# A nanobody against the sulfurtransferase subunit TusB

The target was sulfurtransferase complex subunit TusB from Methanothermobacter.

Target sequence: MGSVGFLVTKSPSELSFKTFLDLLDIWCEEYLKVYLISNGIYAAMEGNRYSHTIREISRTGNVFARKEDLMARGITREMLIDGVEVLEGLDRVVVDIMENLDMVFTF

Starting nanobody, numbered sequentially rather than by an antibody scheme: EVQLVESGGGLVQPGRSLTLSCAASGFTVSSAAMGWYRQAPGKQRELVAAIIGELTYPADSVKGRFTISRDNAKNSIYLQMNSLRPEDTALYYCAADLYGLRGGSYWGQGTQVTVSS

A model of the two together, with the target as the first chain:
Amino acid sequence: MGSVGFLVTKSPSELSFKTFLDLLDIWCEEYLKVYLISNGIYAAMEGNRYSHTIREISRTGNVFARKEDLMARGITREMLIDGVEVLEGLDRVVVDIMENLDMVFTF
Amino acid sequence: EVQLVESGGGLVQPGRSLTLSCAASGFTVSSAAMGWYRQAPGKQRELVAAIIGELTYPADSVKGRFTISRDNAKNSIYLQMNSLRPEDTALYYCAADLYGLRGGSYWGQGTQVTVSS
């Protein structure tokens, strides 16, 4: 069993987001980590087009949204999909990508 | 064959600037997670800066002073080091993590940076 990371910087309205979802489906049986940063944090919001998919993944505690990006956009925890963890800073994201994860995709 | 070749290290005075370069071959730098690590004598190796897709990340210890960048045409990454301090003295390594078919971490041999009066 390997670990696969997804670094998502694009919002659900962008073309590359569909590619992220397609790869997510291919790798769904692995240990998944999804880091939503920059405009990617919009995928963490309740009610987006793909919130059902994100909610299913987040039930295992593997979906993260960066606090600083949420704050910059005025997004509160109450607006987030249940199960999304809020991360402070980029340290954990970068260390995981550079040192801990077996495979990483970026969008 | 994957290779990473660092250059640009040297002896500089505190407060000065230095640019490190890492030329990659055997893979495309835009497709890898890449970064700079450093190791001072008697210390553990530490991540200094990373570039992953469009994300750039300086470690807290160098934030505001060091900037990582990528030049896809030259298949290289760079570390711009400004306002250098004696504590920045270390052997600096370029690192690449190739995901997908090749997998694994690759390291250069390092370039020495010494900041001293």

All structures and outcomes came from computed predictions of the interface, and none was measured.

## Isoleucine 52 to valine

Swapping isoleucine 52 to valine in the binder's CDR2 put the variant far behind the starting design in the prediction. Ile52 had rested against the target's Val94 and Ile97, whereas the valine variant could not be placed reliably. Losing one carbon may have left this hydrophobic patch poorly covered, and the starting design remained the parent.

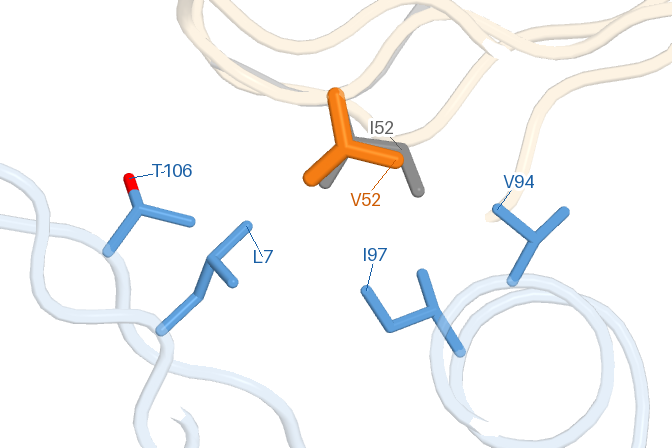
Isoleucine 52 (gray) to valine (orange), with target residues Leu7, Val94, Ile97 and Thr106 in blue. The close-ups each come from a single predicted structure, whose polar contacts are dashed; the text follows the consensus of the predictions, so the two can differ.

## Alanine 33 to tryptophan

Changing alanine 33 to tryptophan in CDR1 gave a variant predicted to bind much more weakly. Ala33 had only grazed the target's Ile97 and Met98, and no dependable complex emerged with tryptophan. The large indole probably needed more room than was available.

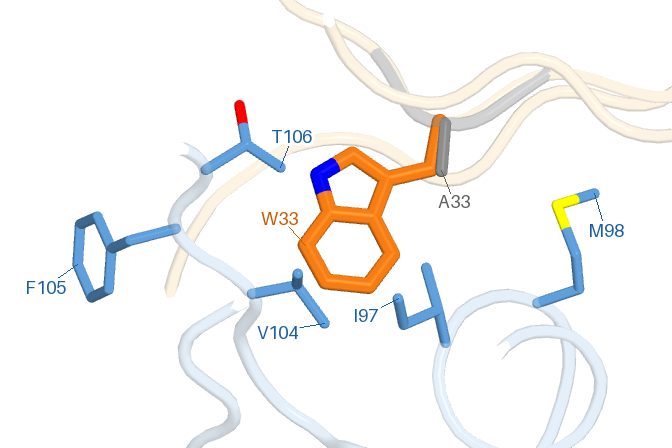
Alanine 33 to tryptophan, superimposed on the parent's pose, near target Ile97, Met98 and Val104.

## Glycine 35 to lysine

The swap of glycine 35 to lysine, also in CDR1, fell far behind in the prediction. Gly35 had lain just within reach of the target's Met98, and the variant's position was uncertain. A long, charged chain would plausibly be hard to bury beside that nonpolar residue.

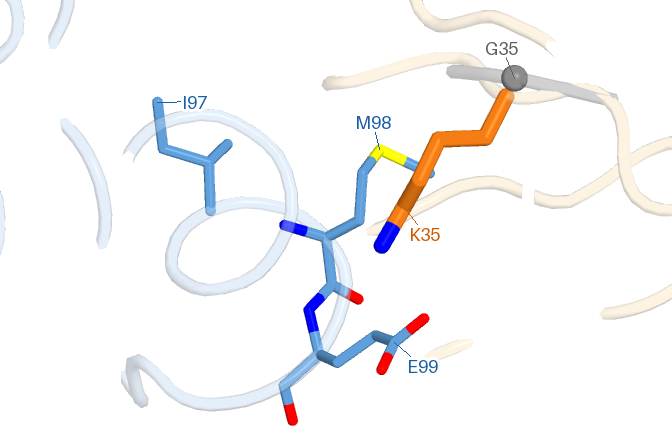
Glycine 35 to lysine, overlaid on the parent's pose, with target Ile97, Met98 and Glu99.

## Tyrosine 57 to tryptophan

With the CDR2 swap of tyrosine 57 to tryptophan, the nanobody was predicted to bind more tightly and became the new parent. Both rings lay against the target's Leu90, Asp91 and Val94 and formed a hydrogen bond to Asp91. The added contact was elsewhere, between binder framework residue Leu47 and target Met98. The broader ring may have adjusted the fit while preserving a hydrogen bond donor.

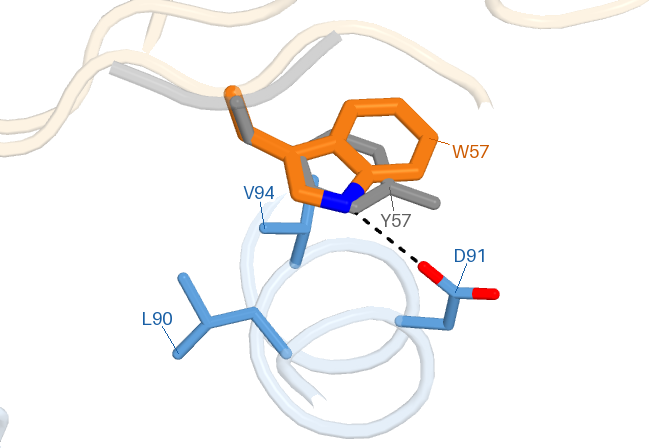
Tyrosine 57 to tryptophan beside target Leu90, Asp91 and Val94.

## Isoleucine 52 to phenylalanine

Changing isoleucine 52 to phenylalanine weakened predicted binding, so the parent was retained. The ring kept contact with the target's Ile97 but exchanged Val94 for Val104 and Thr106, while binder Leu55 lost target Ile37. Together with the valine result, this suggested a site closely matched to isoleucine in size and shape.

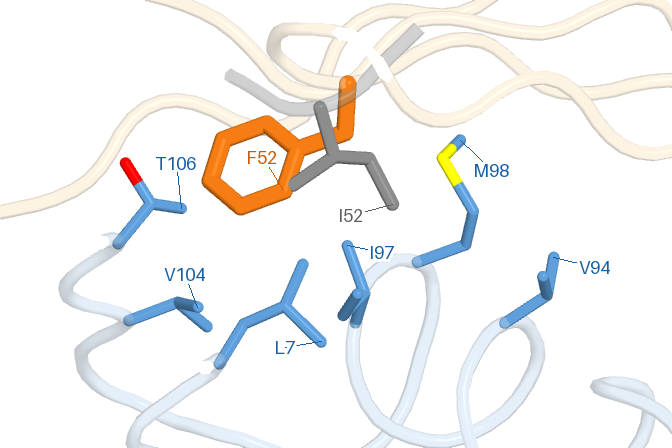
Isoleucine 52 to phenylalanine among target Val94, Ile97, Val104 and Thr106.

## Tryptophan 57 to methionine

The variant taking tryptophan 57 to methionine came out behind in the prediction. Methionine still touched the target's Leu90 and Val94 and also reached Ile97, but it lost both the packing and the hydrogen bond with Asp91. Nearby, binder Leu47 moved from target Met98 to Val94, binder Ile52 from target Val94 to Val104, and binder Tyr37 gained target Met98. This rearranged packing apparently did not compensate for the missing ring and its donor.

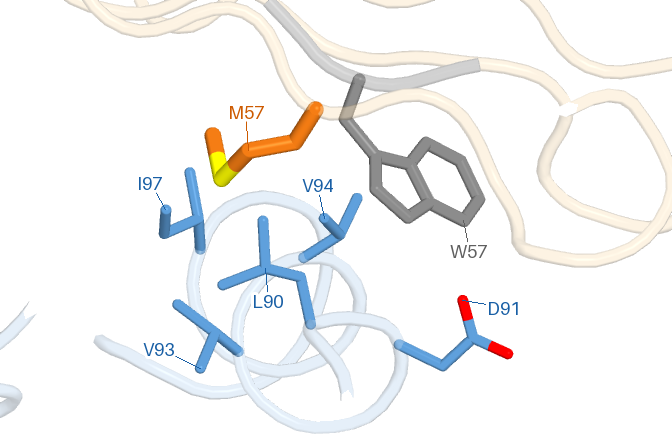
Tryptophan 57 to methionine, with target Leu90, Asp91, Val94 and Ile97.

## Leucine 55 to tryptophan

Predicted binding became much weaker on swapping leucine 55 to tryptophan in CDR2. In this parent, leucine had contacted the target's Leu7 and Ile37. Tryptophan kept Leu7 but met Thr9 instead of Ile37, and binder Tyr99 lost target Asp102. Trading a hydrophobic partner for a more polar one may have contributed to the loss.

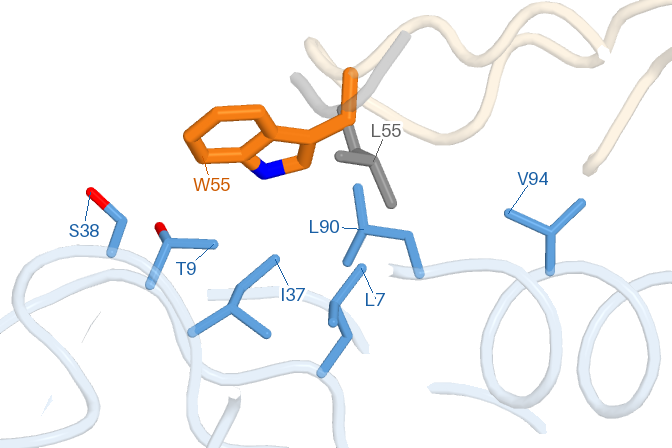
Leucine 55 to tryptophan near target Leu7, Thr9 and Ile37.

## Glycine 35 to glutamine

Changing glycine 35 to glutamine left the variant far behind the parent in the prediction. Glycine had made marginal contact with the target's Met98, and glutamine, like lysine, yielded no trustworthy arrangement. Because glutamine is neutral, crowding seemed a likelier shared cause than charge.

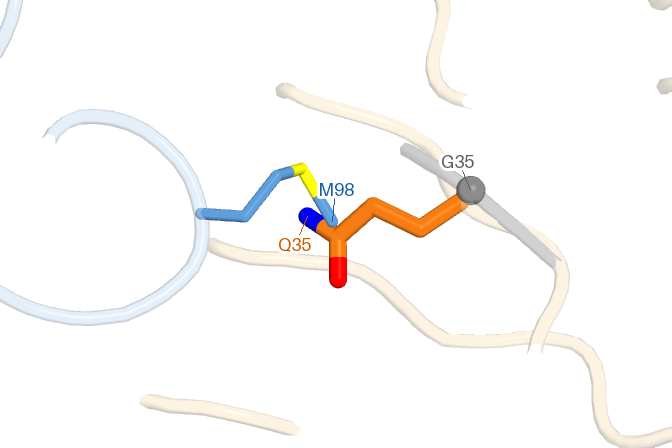
Glycine 35 to glutamine, superimposed on the parent's pose, beside target Met98.

## Methionine 34 to isoleucine

The CDR1 swap of methionine 34 to isoleucine left predicted binding essentially unchanged and was not kept. Both residues merely brushed the target's Met98, which suggested that this side chain contributed little to the interface.

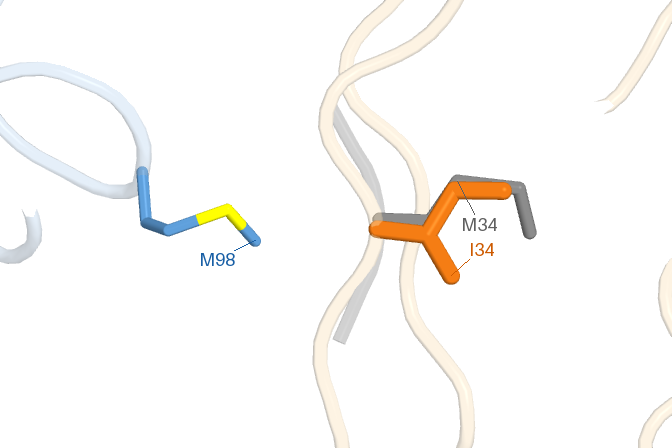
Methionine 34 to isoleucine, with target Met98.

## Aspartate 97 to lysine

Swapping aspartate 97 to lysine in CDR3 brought the variant out ahead in the prediction, and it became the parent. Aspartate had scarcely reached the target's Ile97 and Met98, whereas lysine formed hydrogen bonds to the backbone of target Ile97 and Leu101. Its longer chain ends in an ammonium group that can donate to carbonyl oxygens, as a carboxylate cannot, which probably explained the gain.

Further along the loop, binder Tyr99 gained target Thr106, binder Gly100 formed a backbone-to-backbone hydrogen bond with target Val104, and the binder's own Leu101 met target Trp27. In exchange, Tyr99 left target Asp102 and Met103, and binder Ala50 left target Met98.

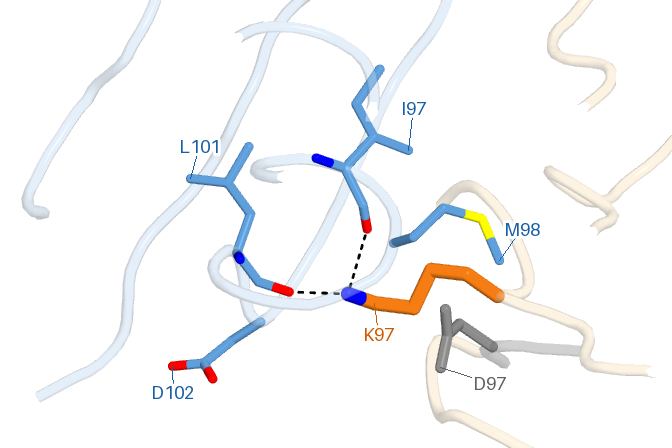
Aspartate 97 to lysine among target Ile97, Met98, Leu101 and Asp102.

## Tryptophan 57 to tyrosine

Returning tryptophan 57 to tyrosine gave a prediction about level with the parent, so tryptophan stayed. Tyrosine preserved the contacts with the target's Leu90, Asp91 and Val94, including the hydrogen bond, although binder Leu47 lost target Met98. Tryptophan's earlier advantage thus appeared to depend on the rest of the binder.

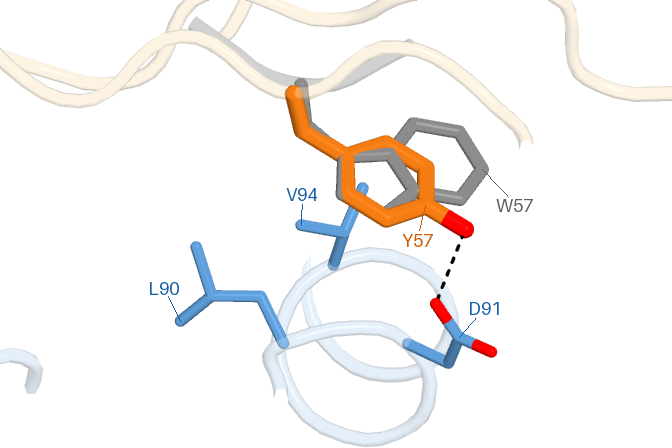
Tryptophan 57 to tyrosine beside target Leu90, Asp91 and Val94.

## Tryptophan 57 to phenylalanine

The variant changing tryptophan 57 to phenylalanine was predicted to bind more weakly. The ring still covered the target's Leu90 and Val94 but no longer touched or bonded to Asp91. Binder Leu47 also lost target Met98, yet that had happened with tyrosine at no evident cost. Since phenylalanine differs from tyrosine only in lacking the hydroxyl, the comparison pointed to the interaction with Asp91.

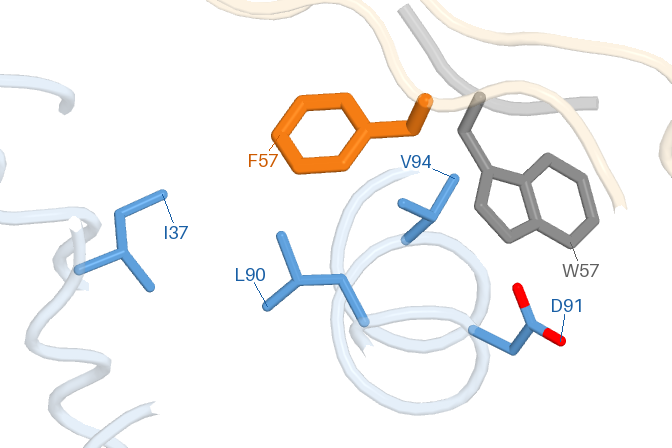
Tryptophan 57 to phenylalanine, with target Ile37, Leu90, Asp91 and Val94.

## Threonine 56 to lysine

Swapping threonine 56 to lysine in CDR2 made little difference to the prediction, and the parent stood. Neither side chain engaged the target consistently. A new contact between binder Leu101 and target Met103 brought no apparent benefit.

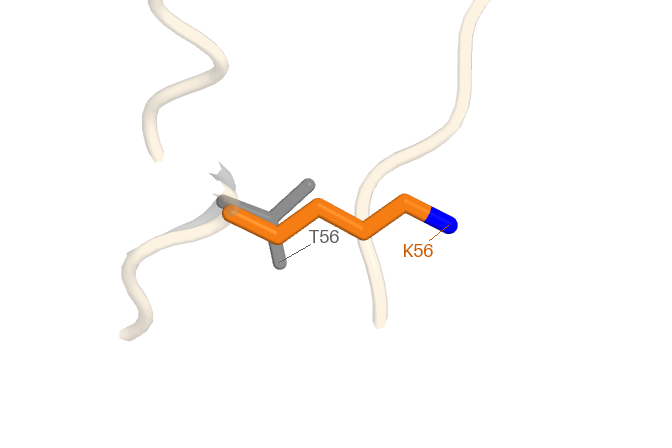
Threonine 56 to lysine, with no target residue near enough to be shown.

## Alanine 33 to isoleucine

The swap of alanine 33 to isoleucine trailed the parent in the prediction. Isoleucine pressed against the target's Ile97 and Met98, which alanine had only skimmed, and binder Lys97 also gained packing against Ile97. However, binder Ile52 lost target Ile97 and binder Leu55 lost target Ile37. The added bulk seemed to displace CDR2, consistent with the crowding suspected for tryptophan at this position.

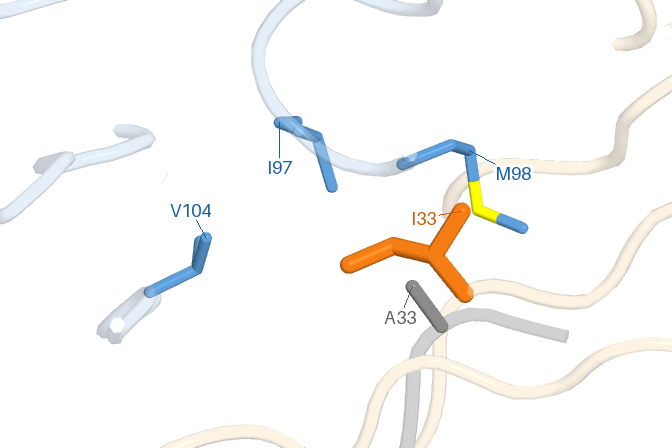
Alanine 33 to isoleucine near target Ile97, Met98 and Val104.

## Leucine 55 to tryptophan alongside Lys97

In the parent carrying Lys97, changing leucine 55 to tryptophan came out roughly even in the prediction and was not adopted. This time tryptophan retained leucine's partners, now the target's Ile37 and Leu90, and added Thr9 and Ser38. Binder Lys97 and Leu101 gained packing against target Ile97 and Phe105, respectively. Keeping Ile37 may explain why a previously damaging swap was tolerated, although the extra contacts gave no advantage.

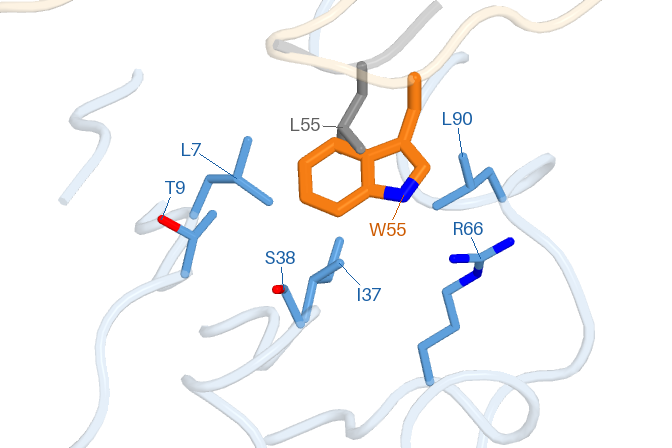
Leucine 55 to tryptophan among target Thr9, Ile37, Ser38 and Leu90.

## Leucine 101 to glutamine

Changing the binder's leucine 101 to glutamine in CDR3 tightened predicted binding, and the swap was carried forward. Leucine had leaned on the target's Trp27, while glutamine made only glancing contact with target Asp102 and Met103. Its neighbour, binder Arg102, gained a salt bridge to target Glu30. Binder Lys97 shifted one hydrogen bond from the backbone of target Ile97 to that of Asp102 and came to lie against Val104. The benefit was therefore probably indirect, with release from Trp27 letting the loop settle differently.

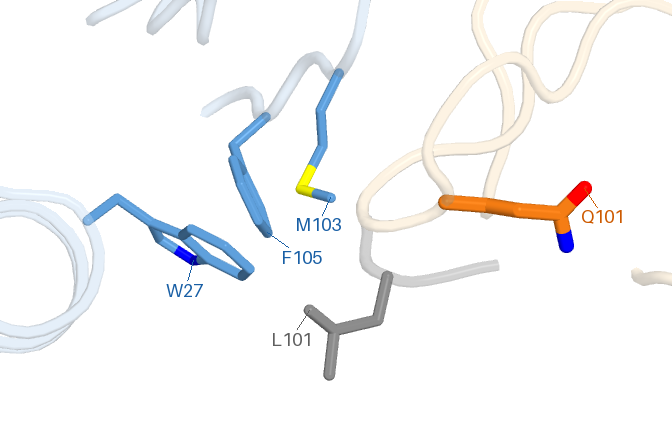
Leucine 101 to glutamine, with target Trp27, Met103 and Phe105.

## Arginine 102 to tyrosine

The variant swapping the binder's arginine 102 to tyrosine was predicted to bind far more weakly. Arginine had formed salt bridges with the target's Glu30 and Asp102 and lain against Asp102 and Met103, whereas tyrosine found no lasting partner. Binder Lys97 returned from the backbone of target Asp102 to that of Ile97 and lost Val104, while binder Tyr99 traded target Thr106 for Met103. The positive charge had likely anchored the loop to these two acidic residues, a role that a neutral ring could not fill.

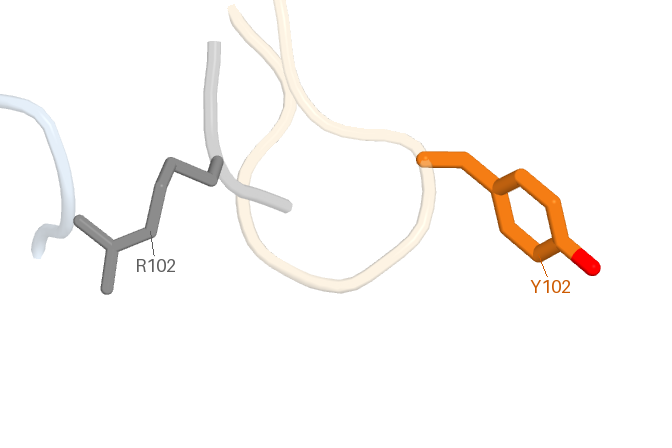
Arginine 102 to tyrosine, with the parent overlaid on the variant's pose and no target residue close enough to draw.

## Tyrosine 99 to phenylalanine

Swapping tyrosine 99 to phenylalanine in CDR3 neither helped nor hurt appreciably in the prediction, and tyrosine was retained. Both rings sat against the target's Val104 and Thr106. Unlike at position 57, the hydroxyl appeared dispensable.

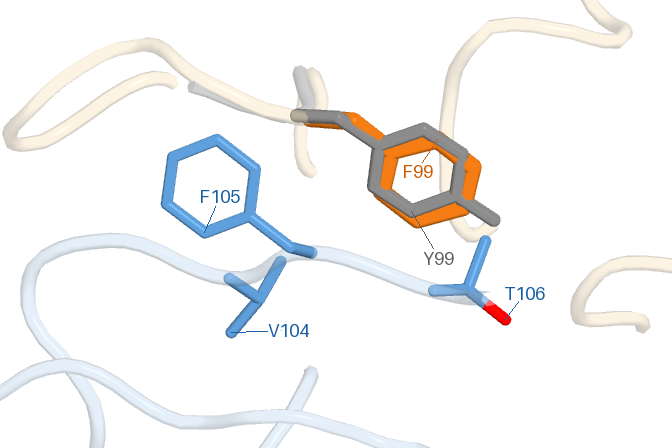
Tyrosine 99 to phenylalanine beside target Val104, Phe105 and Thr106.

## The combined swaps

The best design combined tyrosine 57 to tryptophan, aspartate 97 to lysine and leucine 101 to glutamine. It came out far ahead of the starting nanobody in the prediction, with a confidently modelled interface.

Final sequence: EVQLVESGGGLVQPGRSLTLSCAASGFTVSSAAMGWYRQAPGKQRELVAAIIGELTWPADSVKGRFTISRDNAKNSIYLQMNSLRPEDTALYYCAAKLYGQRGGSYWGQGTQVTVSS

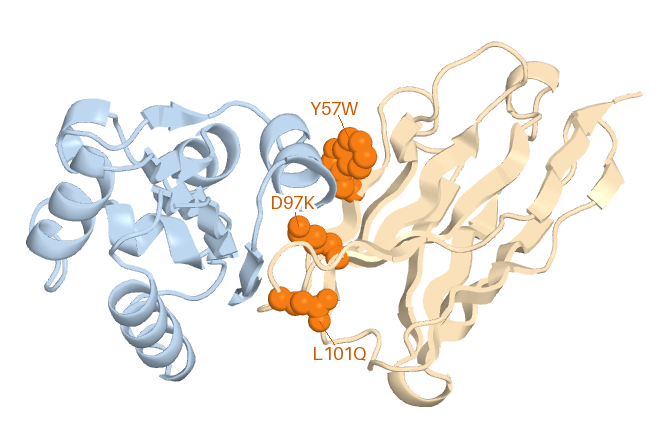
The final complex, with the target in pale blue, the binder in pale orange and the side chains changed from the start as orange spheres.

At the target's hydrophobic patch around Ile37, Leu90, Val94 and Ile97, the predictions favored a closely fitted CDR2. Isoleucine outperformed both a smaller and a larger residue at binder position 52. Leucine sufficed at 55, where tryptophan was at best neutral. Position 57 did best with an aromatic ring able to donate a hydrogen bond to target Asp91, either tryptophan or, once Lys97 was present, tyrosine. In the binder's framework, Tyr37 bonded to target Glu99, Leu47 touched target Met98, and Asp60 lay near the like-charged target Asp91, but none of these was varied.

In CDR3, the predictions favored backbone hydrogen bonds and complementary charge. Binder Lys97 bonded to the backbone of target Leu101 and Asp102, binder Gly100 and Gly103 paired with the backbone of target Val104 and Asp102, and binder Arg102 bridged target Glu30 and Asp102. Either tyrosine or phenylalanine served at binder position 99, and glutamine was preferred to leucine at 101. The changes to avoid, according to the predictions, were removing the donor at 57, losing the arginine at 102, and enlarging the binder's Ala33 or Gly35, where small residues appeared to leave room for the target's Met98.